Residue replacements in a minibinder against GABARAP

The target is gamma-aminobutyric acid receptor-associated protein (GABARAP).

Target sequence: MKWLYKEEHPFEKRRQEGEKIRKKYPDRVPVIVEKAAKARIGDLDKKKYLVPSDLTVGQFYFLIRKRIQLRPEDALFFFVNNVIPPTSATMGQLYQDHHEEDFFLYIAYSDESVYGA

Starting binder sequence: PPEDPGKDPAAFEILASQAFDLYREEGYSIKQAFDFLKDNGIGAEYILVILQNIAESKEEIKEVFELIENW

Predicted complex (target, then binder):
Amino acid sequence: MKWLYKEEHPFEKRRQEGEKIRKKYPDRVPVIVEKAAKARIGDLDKKKYLVPSDLTVGQFYFLIRKRIQLRPEDALFFFVNNVIPPTSATMGQLYQDHHEEDFFLYIAYSDESVYGA
Amino acid sequence: PPEDPGKDPAAFEILASQAFDLYREEGYSIKQAFDFLKDNGIGAEYILVILQNIAESKEEIKEVFELIENW
């Protein structure tokens, strides 16, 4: 996936920011959320979230659905490294397992349950 | 323990939805939504993520962080 956040922010700046956040606030994790390429779903005008480590994936999913104003019948799927994360996992666990070298966790969302490679 | 409704997924969803509706439908400011959530006992870190998600401008995002820093 091509991440707009990475295009707008050089690696060194992202790494410095992510590392600073993690050192200063060990109970928060920085997350980038972007729409998957070619997904037919509402846009999200905010990419960067700072979330508590013990927030569940399900709780974060709820917030994103509310922000993009999905109806109950509208599908939404999260992808981390092309895999749908379990809703019972915490954002801290997801961050520990999948953060990138810039100290950010990247989450794609789509209306389809299949992620492109 | 019920000391932080933000840790309870059901309570979190109810209160987050109420804060969203107050802001969007009743014209609450970020400060008013913050006070609502705090008065309902939600801890600072959960208020932070809820209001980050509600805020519509960079100015409102800055306000959210300031409110939490001044907790």

None of these binders was made or tested, so the structures and binding outcomes are all computed predictions.

Trial 1 puts L48Y and I50F into the starting design, and the binder is predicted to bind far worse. Both sit in helix 3, where L48 rests against target R28 and I50 only grazes target L63. The variant has no reliable bound model. Two aromatic rings may be too bulky here, but neither can be blamed individually. The starting design remains the template, meaning the best design so far, on which each new trial is built.

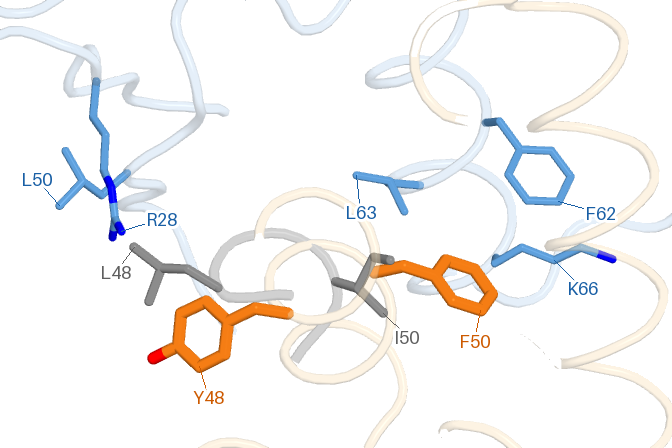
L48Y and I50F near target R28, L50 and L63, with old side chains in gray, new ones in orange and target residues in blue. Throughout, dashed lines are the polar contacts of just the one model drawn; the description keeps to bonds found in a majority of the models.

With G6S and E13V in trial 2, the modelled complex seems much more loosely bound. Loop residue 6 keeps its backbone hydrogen bond to target Q59, and V13 in helix 1 lies against target F62 as the glutamate does. Farther away, binder I54 loses its backbone hydrogen bond to target R67. The local contacts explain little, though valine's weaker preference for helices could matter.

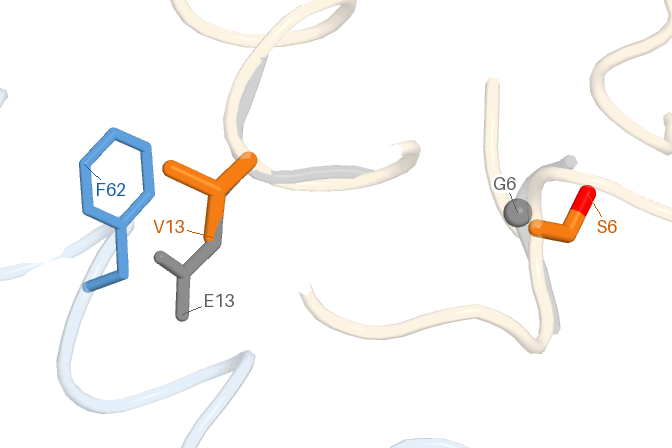
G6S and E13V, shown with target F62.

Trial 3, E13D with Q52E, is a large step backward in predicted binding. D13 still touches target F62. E52 in helix 3 retains the glutamine's packing against target K46, Y49 and L50, along with its hydrogen bond to the L50 backbone. Binder S17 even adds a contact with target F62, so the contacts do not account for the drop.

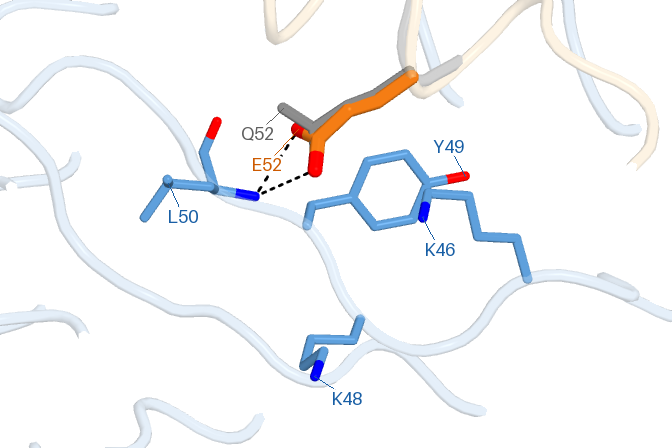
Q52E among target K46, K48, Y49 and L50.

The trial 4 variant, carrying P9Y, E13I, V49F and F65S, shows much poorer predicted binding. In the template, P9, E13 and F65 touch target Q59, F62 and L50, respectively, while V49 in helix 3 nestles among target V51, P52, L55 and L63. The variant cannot be placed with confidence. Phenylalanine may overfill the hydrophobic space that valine occupies, though the other replacements could contribute too.

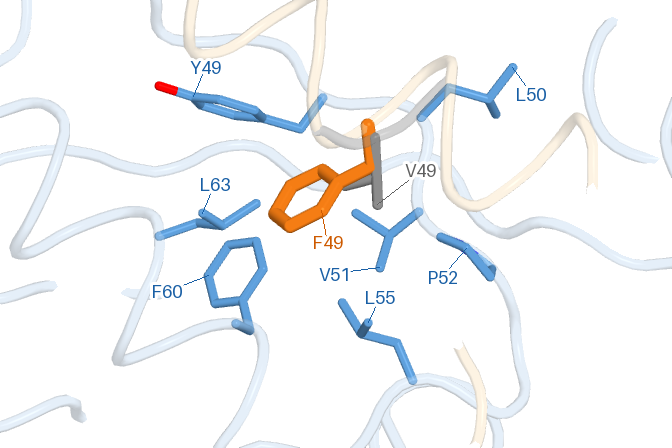
V49F with target residues including V51, P52, L55 and L63.

Trial 5 combines F12Y, A16R, I54V and E56K, and the binder is predicted to underperform the template badly. F12 in helix 1 normally covers target L55, Q59 and L63, with little A16 just reaching target F62 and L63. Binder I54 and E56 lie by target R67. No dependable complex emerges. Plausibly, the tyrosine hydroxyl and the long, charged arginine suit this greasy surface poorly, while K56 brings a positive charge toward another.

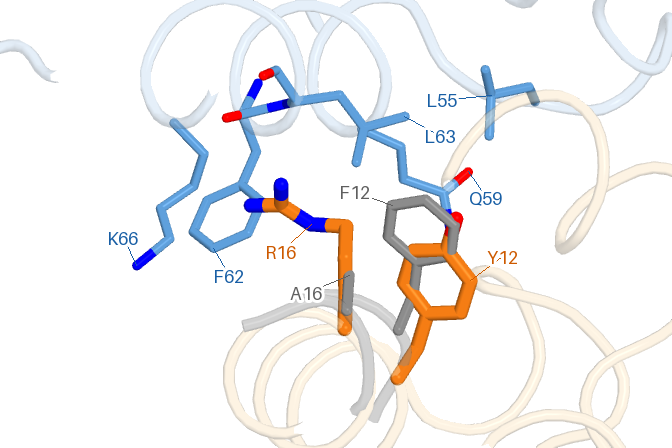
F12Y and A16R overlaid on the template's pose, near target L55, Q59, F62 and L63.

In trial 6, predicted binding with E13K and S17T worsens sharply. These helix 1 positions supply the template's packing against target F62 and a hydrogen bond to target K66. The variant's placement is uncertain, but a lysine might repel target K66, and the branched threonine might sit poorly in the helix.

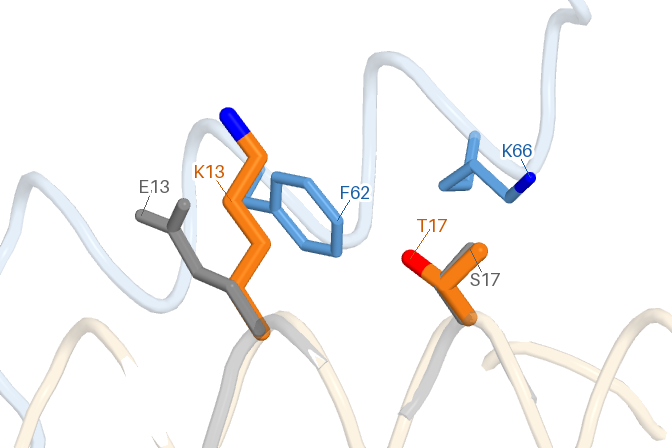
E13K and S17T overlaid on the template's pose, beside target F62 and K66.

With F12E and R24H in place for trial 7, the binder is expected to bind far worse. R24, farther along helix 1, only brushes target Q69 in the template, whereas F12 lies across target L55, Q59 and L63. There is no trustworthy bound structure to inspect. The likelier problem is a carboxylate facing leucines, which offer nothing to compensate for its lost water.

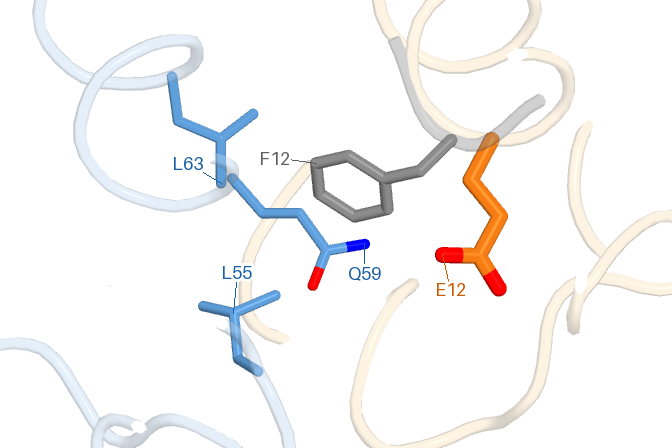
F12E overlaid on the template's pose, with target L55, Q59 and L63.

With F12Y, I54D, E56Q and F65Y in trial 8, the computed complex seems much more loosely bound. The tyrosines add hydroxyls to rings that otherwise meet target leucines, L55 and L63 for F12 and L50 for F65 in helix 4. I54D and E56Q alter the end of helix 3 and the next loop, beside target R67. The model settles on no clear arrangement, so the cost of burying polar groups is only a possible explanation.

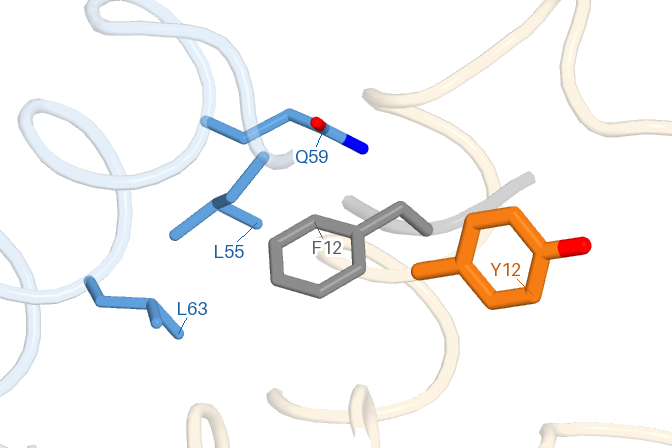
F12Y overlaid on the template's pose, with target L55, Q59 and L63.

Trial 9, E56D with E69M, is a step backward in predicted binding. In the loop, E56 scarcely meets target R67, but the shorter D56 forms a salt bridge with it. In helix 4, M69 gives up the glutamate's hydrogen bond to target Y25 and finds no lasting partner. That loss may outweigh the new bridge, although neither replacement is tried alone.

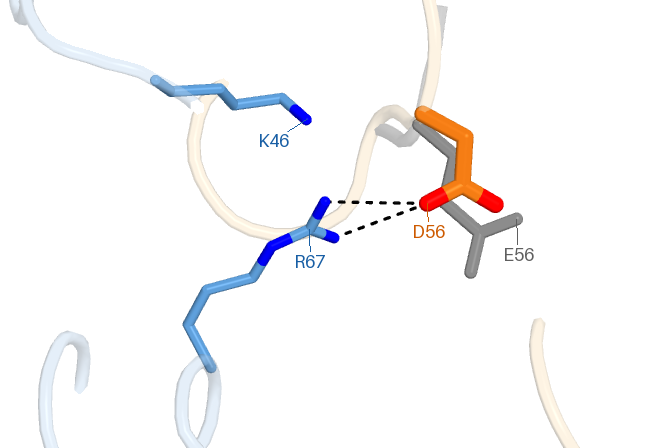
E56D with target K46 and R67.

The E13I and R24L variant of trial 10 shows much poorer predicted binding. It swaps charged helix 1 residues, one against target F62 and one at the edge of target Q69, for hydrophobic ones. Without a reliable pose the cause stays open, but offering target F62 a greasier neighbour is evidently no guarantee of a gain.

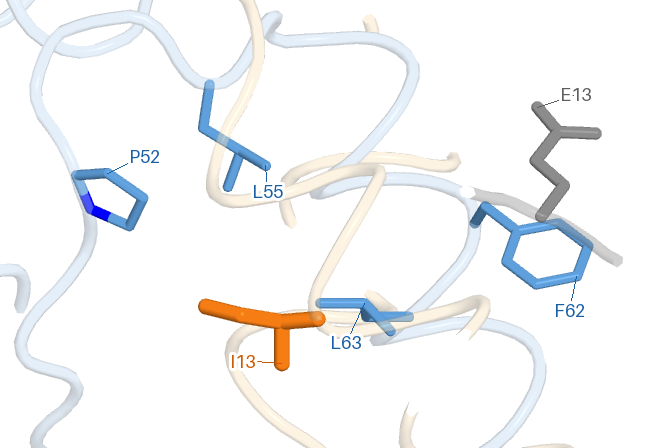
E13I overlaid on the template's pose, with target residues including F62 and L63.

Trial 11 brings K7Q, Y46R, L48I and I61V, and the binder is predicted to fall far short of the template. There, K7 skims target D54, L48 meets target R28 and I61 meets target K46. Y46 in helix 3 does more, laying its ring against target P52 and L55 while hydrogen bonding to target D54. The variant has no convincing placement, perhaps because arginine cannot reproduce that combination.

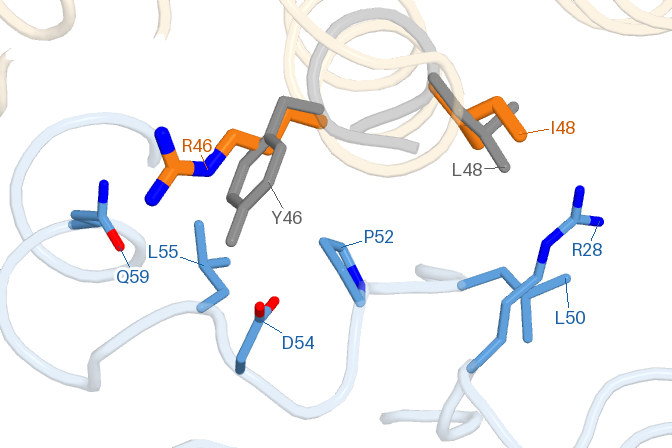
Y46R and L48I overlaid on the template's pose, near target R28, P52, D54 and L55.

In trial 12, modelled binding with E45R and L48D worsens. Both helix 3 positions originally rest against target R28. Now R45 leaves it and forms a salt bridge with target D54, while D48 forms one with target R28, and binder N53 gains packing against target R67. However, binder V49 loses target L55, binder F65 loses target L50, and binder I54 loses its backbone bond to target R67. The new charge pairs seem not to repay those losses.

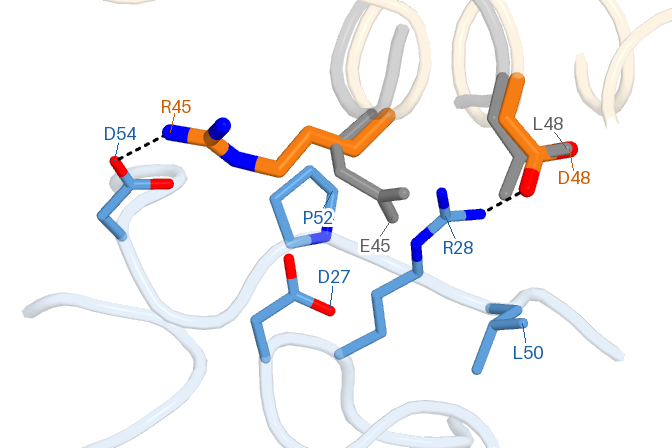
E45R and L48D with target D27, R28, L50, P52 and D54.

With R24I and I54M in trial 13, the binder is predicted to bind about the same. I24 drops the faint contact with target Q69, M54 keeps the hydrogen bond to target R67, and binder S17 picks up target F62. Position 54 bonds through its backbone, which may explain why it accepts another hydrophobic side chain. The starting design is still the template.

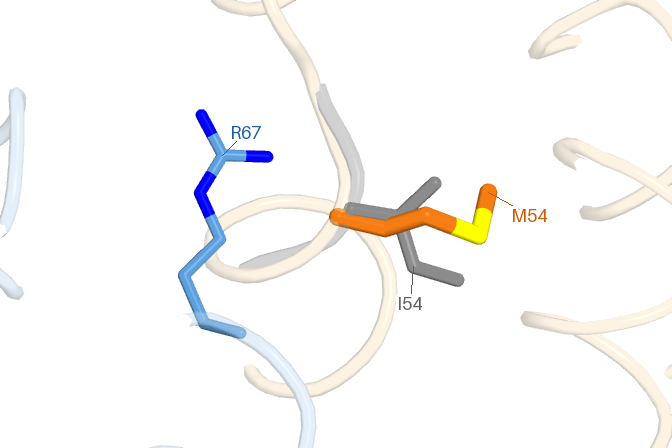
I54M beside target R67.

With I42F and A44E in trial 14, the modelled complex seems much more tightly bound. Neither original residue has a stable target contact, and loop residue F42 still has none, but E44 in helix 3 forms a salt bridge with target R28. Elsewhere, binder R24 gains hydrogen bonds to the backbone of target K66 and R67, and binder V49 reaches target F60. Binder D21, N53 and I54 lose polar links to target K66, L63 and R67, respectively.

The new bridge is an attractive explanation because it recruits an unused position, although F42 could help indirectly. Both replacements enter the template.

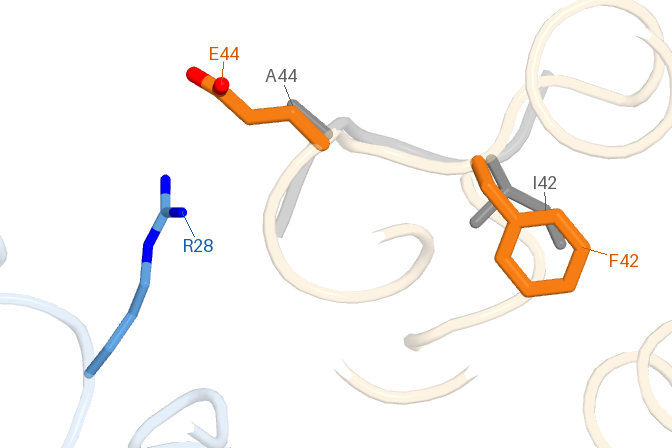
I42F and A44E, shown with target R28.

Trial 15, with P1Q, N53L, E56D and K58E, is a predicted improvement over the template. N53 in helix 3 touches target Y49 and L63. Leucine keeps these contacts and the backbone bond to target R67, and extends its packing to target F60, I64 and R67. A nonpolar side chain plausibly suits this largely hydrophobic pocket better than an amide.

D56 again pairs with target R67, while positions 1 and 58 make no lasting contact. Binder S17 and D21 re-engage target K66, and binder F20 reaches target R67. The credit cannot be divided, and all four replacements are carried forward.

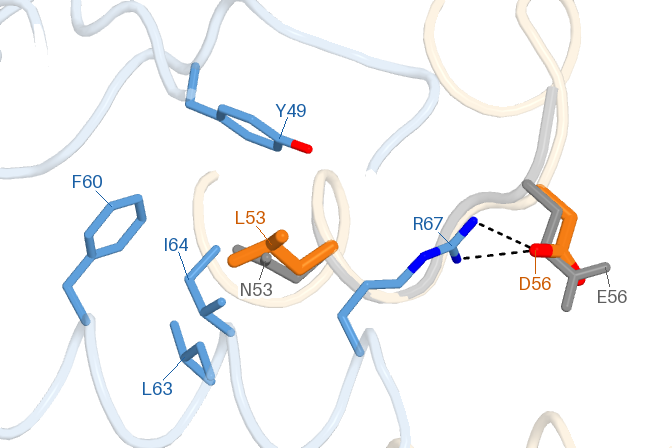
N53L and E56D with target Y49, F60, L63, I64 and R67.

The A16K and E45S variant of trial 16 shows poorer predicted binding. S45 removes a negative charge close to target D27 and D54 while still touching target R28 and P52, and K16 leans on target L63 more than alanine does. But binder S17 loses its bond to target K66, binder V49 loses target L55 and F60, and binder R24 ends up near the like-charged target R67. The bulkier lysine may nudge the interface out of alignment.

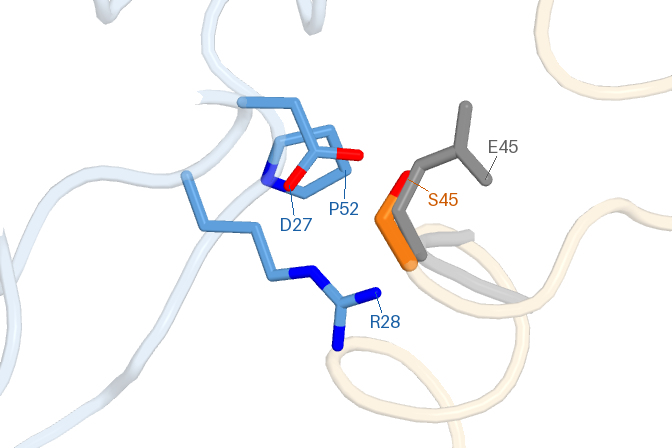
E45S near target D27, R28 and P52.

Trial 17 applies G6Y, E13M, F20Y and D56A, and the binder is predicted to trail the template by a wide margin. Y6 and M13 preserve the contacts with target Q59 and F62. Y20 in helix 1 keeps target K66 but loses target R67, and A56 cannot form the salt bridge to that arginine. The hydrogen bonds from binder S17 and R24 also disappear, suggesting that a weakened hold on target K66 and R67 drives the decline.

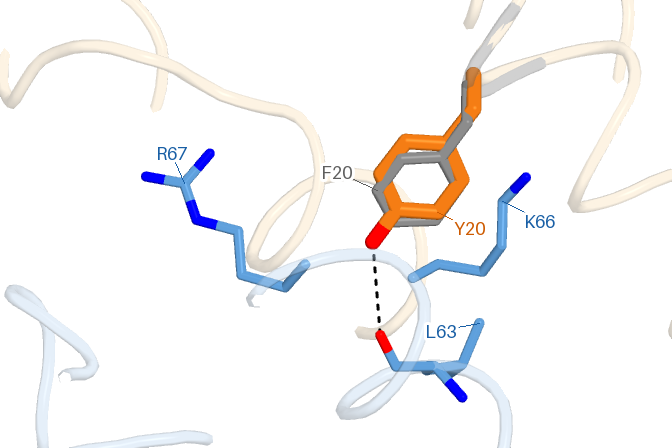
F20Y with target L63, K66 and R67.

In trial 18, predicted binding with P9S, A16G, F20V and R24E worsens greatly. All lie in helix 1. Position 9 remains marginal at target Q59, G16 loses alanine's light touch on target F62 and L63, and V20 keeps target K66 but no longer reaches R67. E24 forfeits arginine's hydrogen bonds to the target backbone. Binder V49 also loses target L55, and binder L53 loses target F60 and I64, so trimming helix 1 may unsettle helix 3 as well.

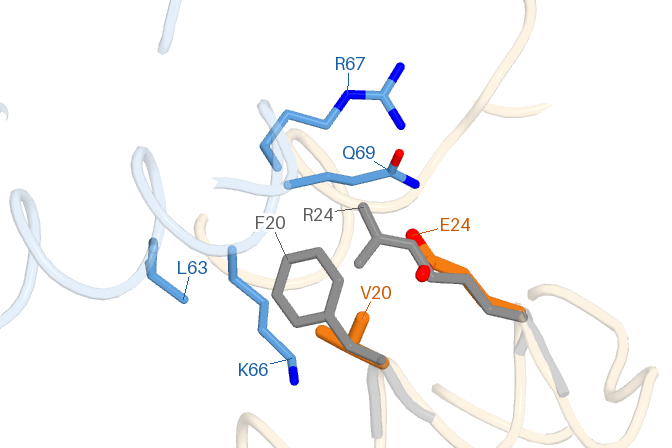
F20V and R24E near target L63, K66, R67 and Q69.

The best design overall comes from trial 15. It carries P1Q, I42F, A44E, N53L, E56D and K58E, has a confidently modelled interface, and is predicted to bind far better than the start.

Final binder sequence: QPEDPGKDPAAFEILASQAFDLYREEGYSIKQAFDFLKDNGFGEEYILVILQLIADSEEEIKEVFELIENW

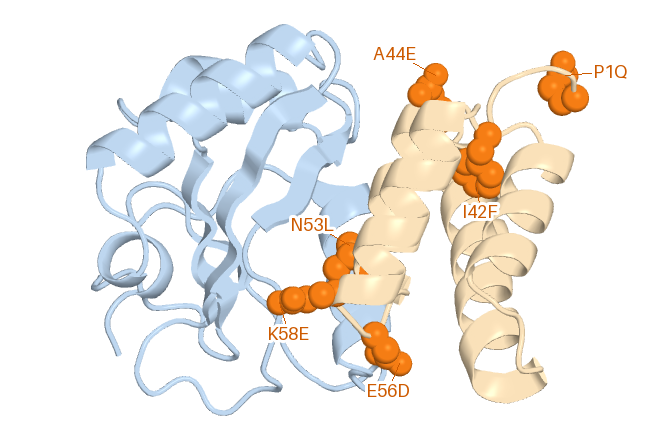
The final complex, with the target in pale blue, the binder in pale orange and side chains that differ from the start as orange spheres.

The predictions favor a closely fitted hydrophobic centre. Binder F12, V49 and L53 cover the target surface around L55, F60 and L63, calling for a nonpolar ring at 12, a compact aliphatic side chain at 49 and leucine at 53. Beside them, binder Y46 and Q52 combine packing with hydrogen bonds to target D54 and the target L50 backbone, and binder F20 lies against target K66 and R67.

Around that centre, they favor acidic partners for the target's basic residues: binder E44 for R28, D56 for R67, D21 for K66, and E69 for K24, with a hydrogen bond to target Y25 as well. Binder S17 and R24 add hydrogen bonds around target K66 and R67.

The designs that fare poorly include those with more polarity at binder position 12, more bulk at 16 or 49, or a replacement of F20, Y46 or L48. Every variant replacing binder E13 is also predicted to be far worse, for reasons its contacts leave unclear. All of these changes come in combinations, so each warning is tentative. A new salt bridge alone is no assurance either: the predictions favor it where the central hydrophobic packing is kept or extended.